Designing a minibinder for UreD

The target is urease accessory protein UreD from Brachybacterium, possibly a single domain of it.

Target sequence: MTRIAVERAAGPVRLHLAPGLLQPRLVSRGGTSAQVALVASGATLLGGDEVAVDVEVGDGCTLGIEDVGGTVAYESTGAPSRFDVRIRLGVGARLIWRAHPFVVTDGADVRRRTAITLGEGAALLLRETLVLGRTGERGGRLATALEARSTSGTPLLIEHLDLDGASPRPGVLGGHRVLDTALLLGRRPPEAPVDPADPVGPRVLHLEQPGAIGRALGASAHATDVAAMMESWAPAVGAGEGGA

Starting binder: MKKIIEEKQLFDSLFLRLEFISGPNGPDMLIAKVYDVDDEGKETPRYQLFIYNYKEHDNETIKKLAKLVVYIFKI

Modelled complex:
Amino acid sequence: MTRIAVERAAGPVRLHLAPGLLQPRLVSRGGTSAQVALVASGATLLGGDEVAVDVEVGDGCTLGIEDVGGTVAYESTGAPSRFDVRIRLGVGARLIWRAHPFVVTDGADVRRRTAITLGEGAALLLRETLVLGRTGERGGRLATALEARSTSGTPLLIEHLDLDGASPRPGVLGGHRVLDTALLLGRRPPEAPVDPADPVGPRVLHLEQPGAIGRALGASAHATDVAAMMESWAPAVGAGEGGA
Amino acid sequence: MKKIIEEKQLFDSLFLRLEFISGPNGPDMLIAKVYDVDDEGKETPRYQLFIYNYKEHDNETIKKLAKLVVYIFKI
């Protein structure tokens, strides 16, 4: 299990980094903040691989995570592969995670789950870029589940998506193969114009409680509107010392 | 308690359903579902979104949510 934990200490924050199929690498740390890079240690994900990432940000701490490269899920010959993320934010804790593309190649079968717990006053900004297939492919199967709750257990948001590139339908990603997402919890994003006439441009859904889901479809996630959206939204989280 | 705001066929066997649920013992929530219906009438979910503590809003606000959901499933 890959583990990234940050907690307050008398001096710089205390970090607990444990490798799994992904390796966390310290980039920098300060009195209340840390920046961590995630690096794949080999070919991942092969069929039946289980990636588990546990992220814990202690009270008043700020954590930035950036993936060093994208992840590619390869053909499954048996059991599906799994990519499980657990995020726990303490009181006033802040996390910005700039994830890189997750590519589900032909013949892959992937179950991806994210569980988020937010303490009082906590904030989260998370990028998720899902790609059905490499160039020239349709893509494999991808089932995603995301759940966000307060530390009291009160649900905030649940989202499930089931995609199958091998069985393309007109209503699957609108014929595109990239679904790019920015998820903000605990804060309102800054007001920014969205072009409603752009049929594939980003859309923003505001949650009832502070938070928003920004989404774009496309052929490529590189330098997309979602990348700019992530940078536009990052100041709302207040992670400027370590992340921006 | 349960109010179906919109239910429509998107393409072939693929359907959209938007629901608002309110109740005395739980938070209000908005639910968006996209599902397949097979020849035997069995529903298989393809997308589900639950937004908790969601107050009932006017139809224009709910249509924005529907457009976001349909955006994922539109050619």

All structures and binding effects here are computed rather than measured, and may be mistaken.

1. Problem: The binder's strand residue Gln48 pairs backbones with target His160, its loop residue Asn53 grazes target Thr154 and Gln209, and its helix residue Leu65 rests on target Leu205. How does Gln48→Glu + Asn53→His + Leu65→Met change binding? Solution: It boosts predicted binding, and this becomes the baseline. Glu48 adds a hydrogen bond to target His160. His53 lies against target Thr154 and Gln209 and bonds to Pro155's backbone, while Met65 keeps the old contact. The added bonds may explain the gain.

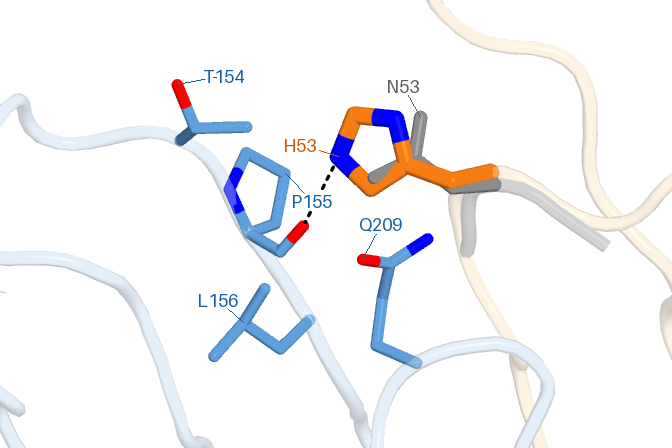
Asn53→His near target Thr154, Pro155 and Gln209, with the old side chain gray, the new one orange and target residues blue. Only one of the repeated predictions is pictured each time, with dashes for its possible hydrogen bonds; the description keeps to bonds found in a majority of the models.

2. Problem: Binder Arg46 pairs with target Asp162 near the positive Arg169, and Tyr54 touches target Glu208. Lys64 has no steady partner, while Tyr71 lies against target Arg203 and Arg215–Leu217. Does Arg46→Ile + Tyr54→Ser + Lys64→Glu + Tyr71→Leu make the binder stick better? Solution: Yes, predicted binding improves, and all four replacements join the baseline. Ile46 keeps the pairing without the like charge. Ser54 hydrogen-bonds to target Glu208, and Glu64 to His206. Leu71 gives up tyrosine's hydrogen bonds but fills the same patch, touching target Val200 too. Less repulsion and new polar contacts probably help, though their shares are unknown.

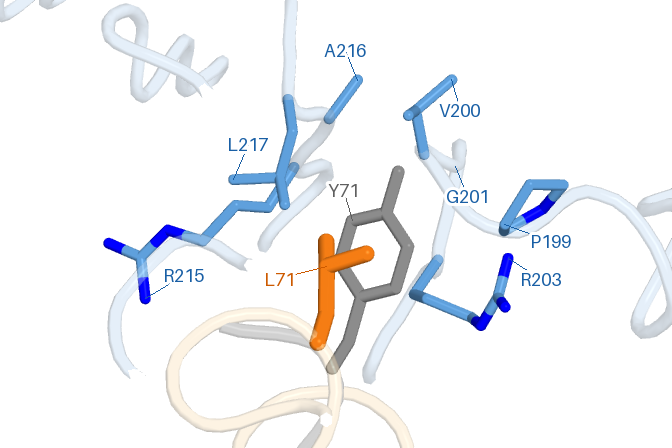
Tyr71→Leu among target Val200, Arg203, Arg215 and Leu217.

3. Problem: Binder Ile46 and Phe50 pair with target Asp162 and Ile158, and His53 now only skims target Glu208. Does Ile46→Glu + Phe50→Tyr + His53→Tyr weaken binding? Solution: Yes, sharply, in the prediction. Glu46 bonds to target Val172's backbone, but the binder shifts and Tyr52 loses its pairing with target Leu156. An acid beside Asp162 may be unwelcome.

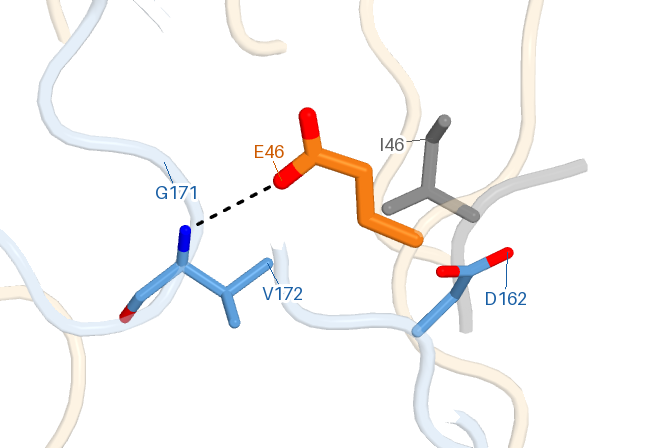
Ile46→Glu beside target Asp162, Gly171 and Val172.

4. Problem: Binder Phe11 touches target Pro170, Asp36 forms a salt bridge with target Arg169, and Leu71 covers the target's Val200 patch. Would Phe11→Leu + Asp36→Arg + Leu71→His make a stronger or weaker candidate? Solution: Neither; it is predicted to be about equivalent, so the baseline stays. Leu11 still meets Pro170, Arg36 loses the bridge, and His71 bonds to target Gly201's backbone. Either the bridge matters little or gains elsewhere offset it.

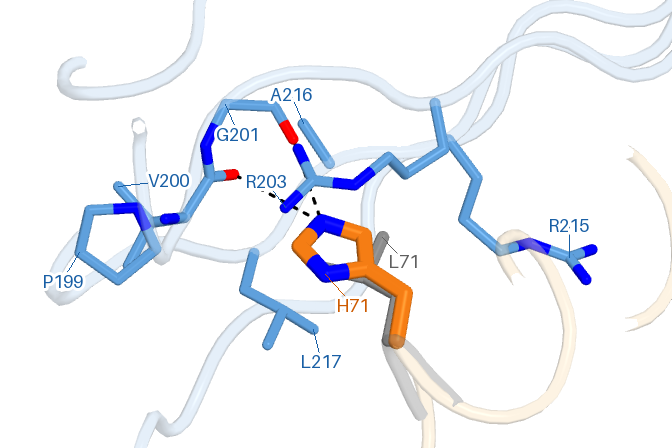
Leu71→His near target Val200, Gly201, Arg203 and Leu217.

5. Problem: Binder Ile46, Leu49, Leu71 and Phe73 meet target Asp162, Glu159, the Val200 patch and Val172, respectively. What does Ile46→Asn + Leu49→Tyr + Leu71→Ser + Phe73→Leu do to binding? Solution: It severely erodes predicted binding, leaving no reliable bound arrangement. Serine may be too small for a patch that accommodates tyrosine, leucine and histidine.

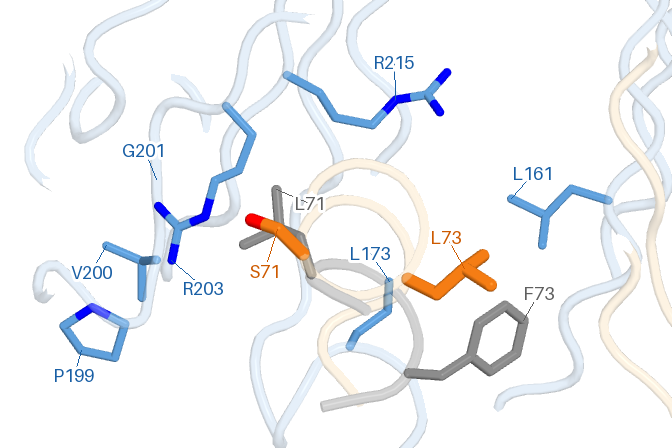
Leu71→Ser + Phe73→Leu laid onto the baseline's pose, near target Leu173, Val200 and Arg215.

6. Problem: Binder Leu14 brushes target Arg169, Asp36 bridges to it, and Glu48 bonds to target His160. Leu68 nestles among target Arg203, Leu205, Ile213 and Arg215. Does Leu14→Asp + Asp36→Gln + Glu48→Leu + Leu68→Gln improve binding? Solution: No, predicted binding is far worse, and the binder cannot be placed with certainty. Leucine cannot make Glu48's side-chain bond, and glutamine likely suits Leu68's greasy site poorly.

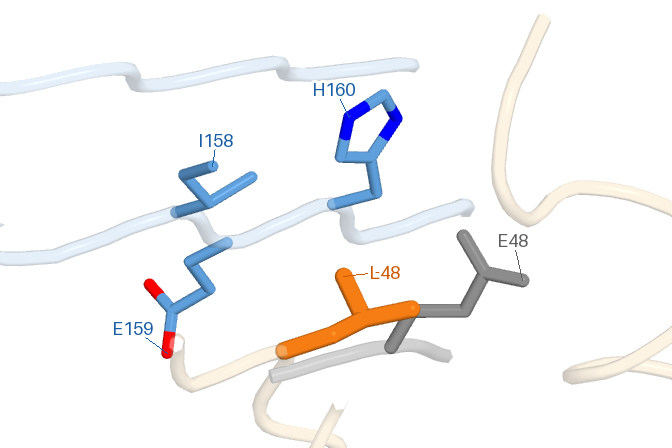
Glu48→Leu beside target Ile158, Glu159 and His160.

7. Problem: Binder Glu48 and Glu64 bond to target His160 and His206, and Leu49 lies against target Glu159. Does Glu48→Phe + Leu49→Glu + Glu64→Lys weaken binding? Solution: Yes, greatly, by the prediction, and no trustworthy complex emerges. Plausibly, removing both histidine partners and placing an acid next to Glu159 is too costly.

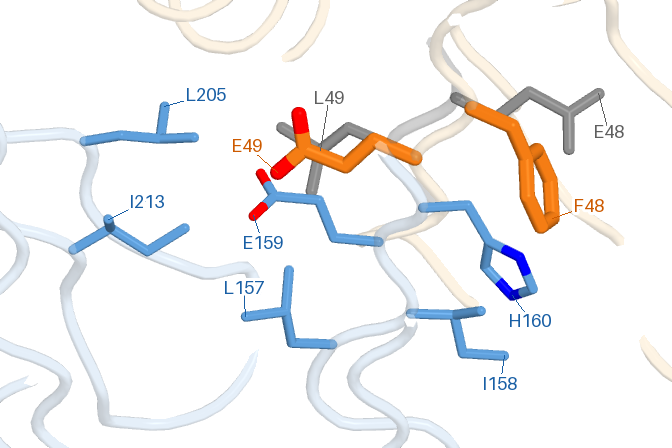
Glu48→Phe + Leu49→Glu near target Glu159, His160 and Leu205.

8. Problem: Binder Phe11 touches target Pro170 and Leu49 touches Glu159, while Ile51 and Leu68 flank target Leu205. Is Phe11→Asn + Leu49→Met + Ile51→Pro + Leu68→Phe a stronger or weaker candidate? Solution: Weaker, the prediction suggests. Asn11 bonds to Pro170's backbone, Met49 moves to Leu205, and Phe68 keeps leucine's partners. Pro51 gains a backbone bond to target Glu208, but neighboring Tyr52 no longer pairs with target Leu156. Proline probably distorts the strand.

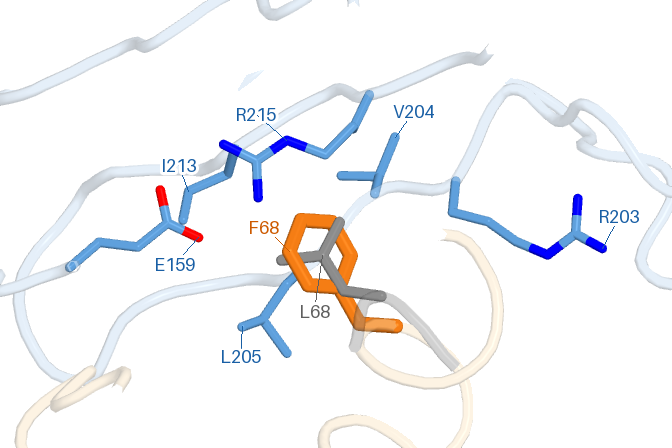
Leu68→Phe among target Arg203, Val204, Leu205, Ile213 and Arg215.

9. Problem: Binder Ile46 and Leu49 meet target Asp162 and Glu159. On the helix, Thr61 skims target Leu205 and His206, and Met65 rests on Leu205. How does Ile46→His + Leu49→Val + Thr61→Tyr + Met65→Phe affect binding? Solution: It leaves predicted binding about as it is, and the baseline stands. His46 reaches target Arg169, and Val49 and Phe65 keep their partners. Tyr61 bonds to His206's backbone as Glu64 lets go of it, perhaps an even trade.

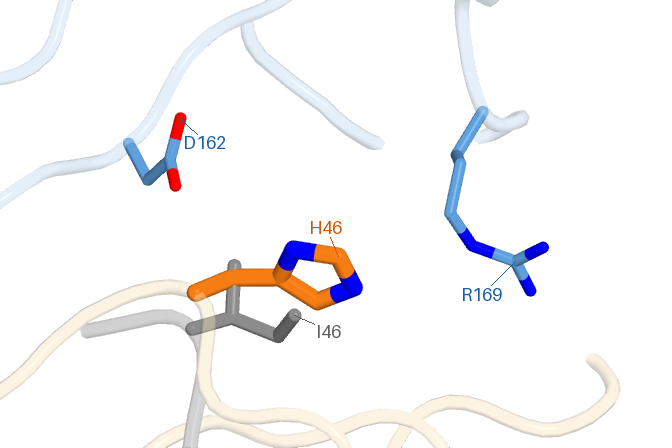
Ile46→His beside target Asp162 and Arg169.

10. Problem: Binder Ile46 pairs with target Asp162 and Ser54 bonds to target Glu208, while Leu14 and Lys67 graze target Arg169 and Arg203. Does Leu14→Gln + Ile46→Asn + Ser54→Ala + Lys67→Asp tighten binding? Solution: No, predicted binding gets much worse. Gln14 finds target Gly171 and Asn46 stays paired, but Ala54 loses the bonds to Glu208 and Asp67 has no steady partner. The binder shifts, possibly for want of the serine anchor.

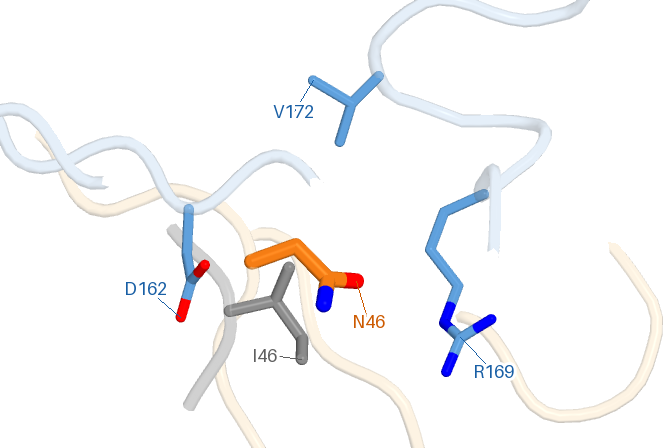
Ile46→Asn near target Asp162, Arg169 and Val172.

11. Problem: Binder Tyr47 bonds to target Glu159 and leans on Leu161, Glu48 bonds to target His160, and Met65 covers target Leu205. Does Tyr47→His + Glu48→Lys + Met65→His weaken binding? Solution: Yes, the predicted loss is large. His47 keeps tyrosine's contacts, but Lys48 retains only backbone pairing and His65 hardly reaches Leu205. A lost polar bond and poorer hydrophobic cover may both count.

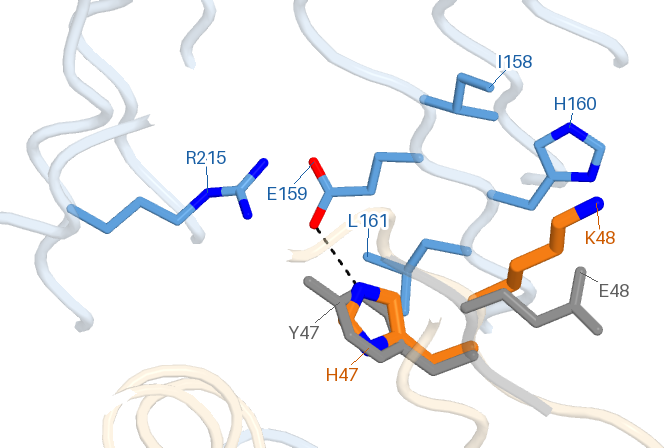
Tyr47→His + Glu48→Lys beside target Glu159, His160 and Leu161.

12. Problem: Binder Tyr47 bonds to target Glu159, Leu68 reaches target Ile213, and Ile72 touches target Arg215 while bonding to Leu173's backbone. Would Tyr47→Phe + Leu68→Ile + Ile72→Val be stronger or weaker? Solution: Much weaker, as modelled. Phe47 lacks the bonding hydroxyl, Ile68 trades Ile213 for target Val204, and Val72 falls short of Arg215. Even conservative replacements seem to spoil this fit.

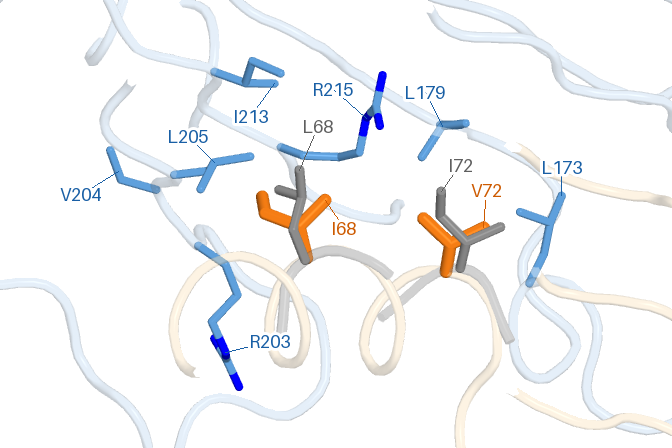
Leu68→Ile + Ile72→Val near target Leu173, Leu205, Ile213 and Arg215.

13. Problem: Binder Glu48 bonds to target His160, Lys67 brushes target Arg203, and Leu68 and Ile72 touch target Arg215. What does Glu48→Leu + Lys67→Arg + Leu68→Lys + Ile72→Val do to binding? Solution: It badly erodes predicted binding, with no dependable placement. Lysine at 68 would face the target's Arg203 and Arg215, a likely repulsion on top of losing Glu48.

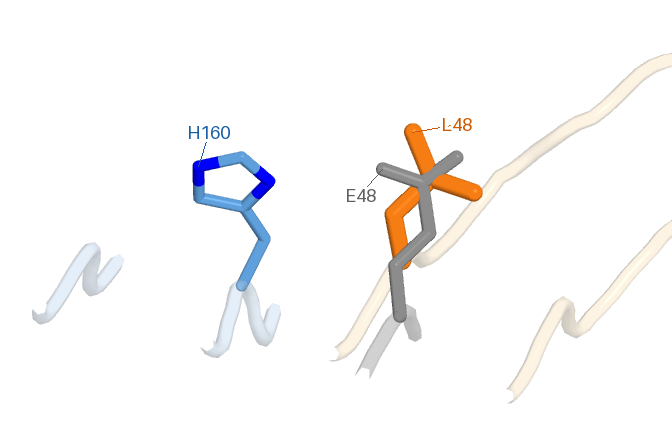
Glu48→Leu laid onto the baseline's pose, beside target His160.

14. Problem: Binder Leu49 touches target Glu159, Lys55 skims target Glu208, and Leu68 sits by target Leu205 and Ile213. Does Leu49→Ile + Lys55→Arg + Leu68→Ile help binding? Solution: No, predicted binding falls steeply. Ile49 adds target Leu157 and Arg55 stays peripheral, while Ile68 again misses Ile213. Isoleucine's branching may fit poorly, though such modest contact changes hardly explain the drop.

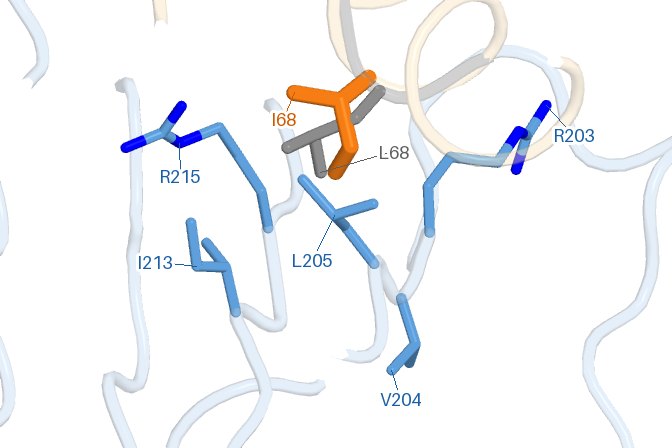
Leu68→Ile among target Arg203, Leu205, Ile213 and Arg215.

15. Problem: Binder Tyr47 and Glu48 bond to target Glu159 and His160, and Lys55 grazes target Glu208. Does Tyr47→Trp + Glu48→Gln + Lys55→Tyr weaken binding? Solution: Yes, it is predicted to be far weaker. Trp47 keeps tyrosine's contacts and Tyr55 stays marginal, but Gln48 loses the side-chain bond to His160. Binder Ile51 and Leu68 also slip from target Leu205 and Ile213, perhaps displaced by the bulkier ring.

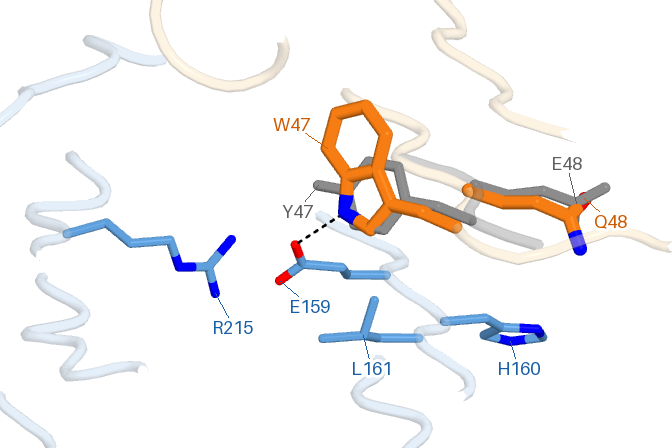
Tyr47→Trp + Glu48→Gln beside target Glu159, His160 and Leu161.

The best design is the baseline from step 2, carrying the replacements of steps 1 and 2. It is predicted to bind far better than the starting binder.

Final binder: MKKIIEEKQLFDSLFLRLEFISGPNGPDMLIAKVYDVDDEGKETPIYELFIYHSKEHDNETIKEMAKLVVLIFKI

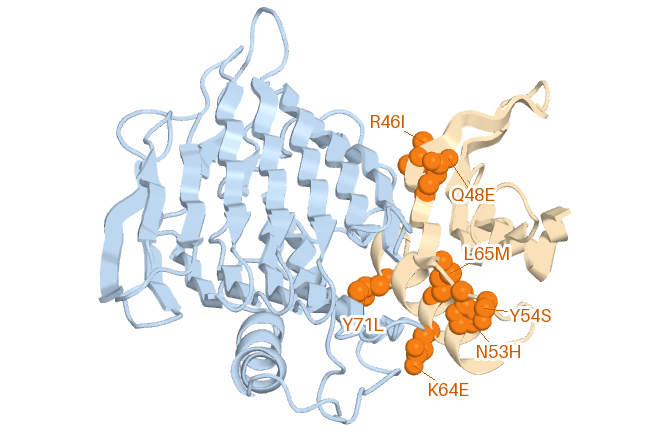
The final complex, with the target pale blue, the binder pale orange and side chains that differ from the start as orange spheres.

So what does UreD want? The predictions favor a binder strand, residues 46–52, paired along target Leu156–Asp162, with a helix covering the surface around target Leu205. On the strand, they favor an uncharged residue at 46, tyrosine at 47 for target Glu159, glutamate at 48 for target His160, and hydrophobic side chains at 49–51. Binder Ser54 and Glu64 supply hydrogen bonds to target Glu208 and His206. The helix does best with a hydrophobic residue at 65, leucine at 68, a side chain of at least leucine's size at 71, and isoleucine at 72.

The predictions disfavor proline within the strand, acids facing target Glu159 or Asp162, and positive charge at binder position 68. Every variant that replaces the baseline's Tyr47, Glu48 or Leu68 fares worse. Because replacements always come in groups, these preferences remain inferences about individual positions.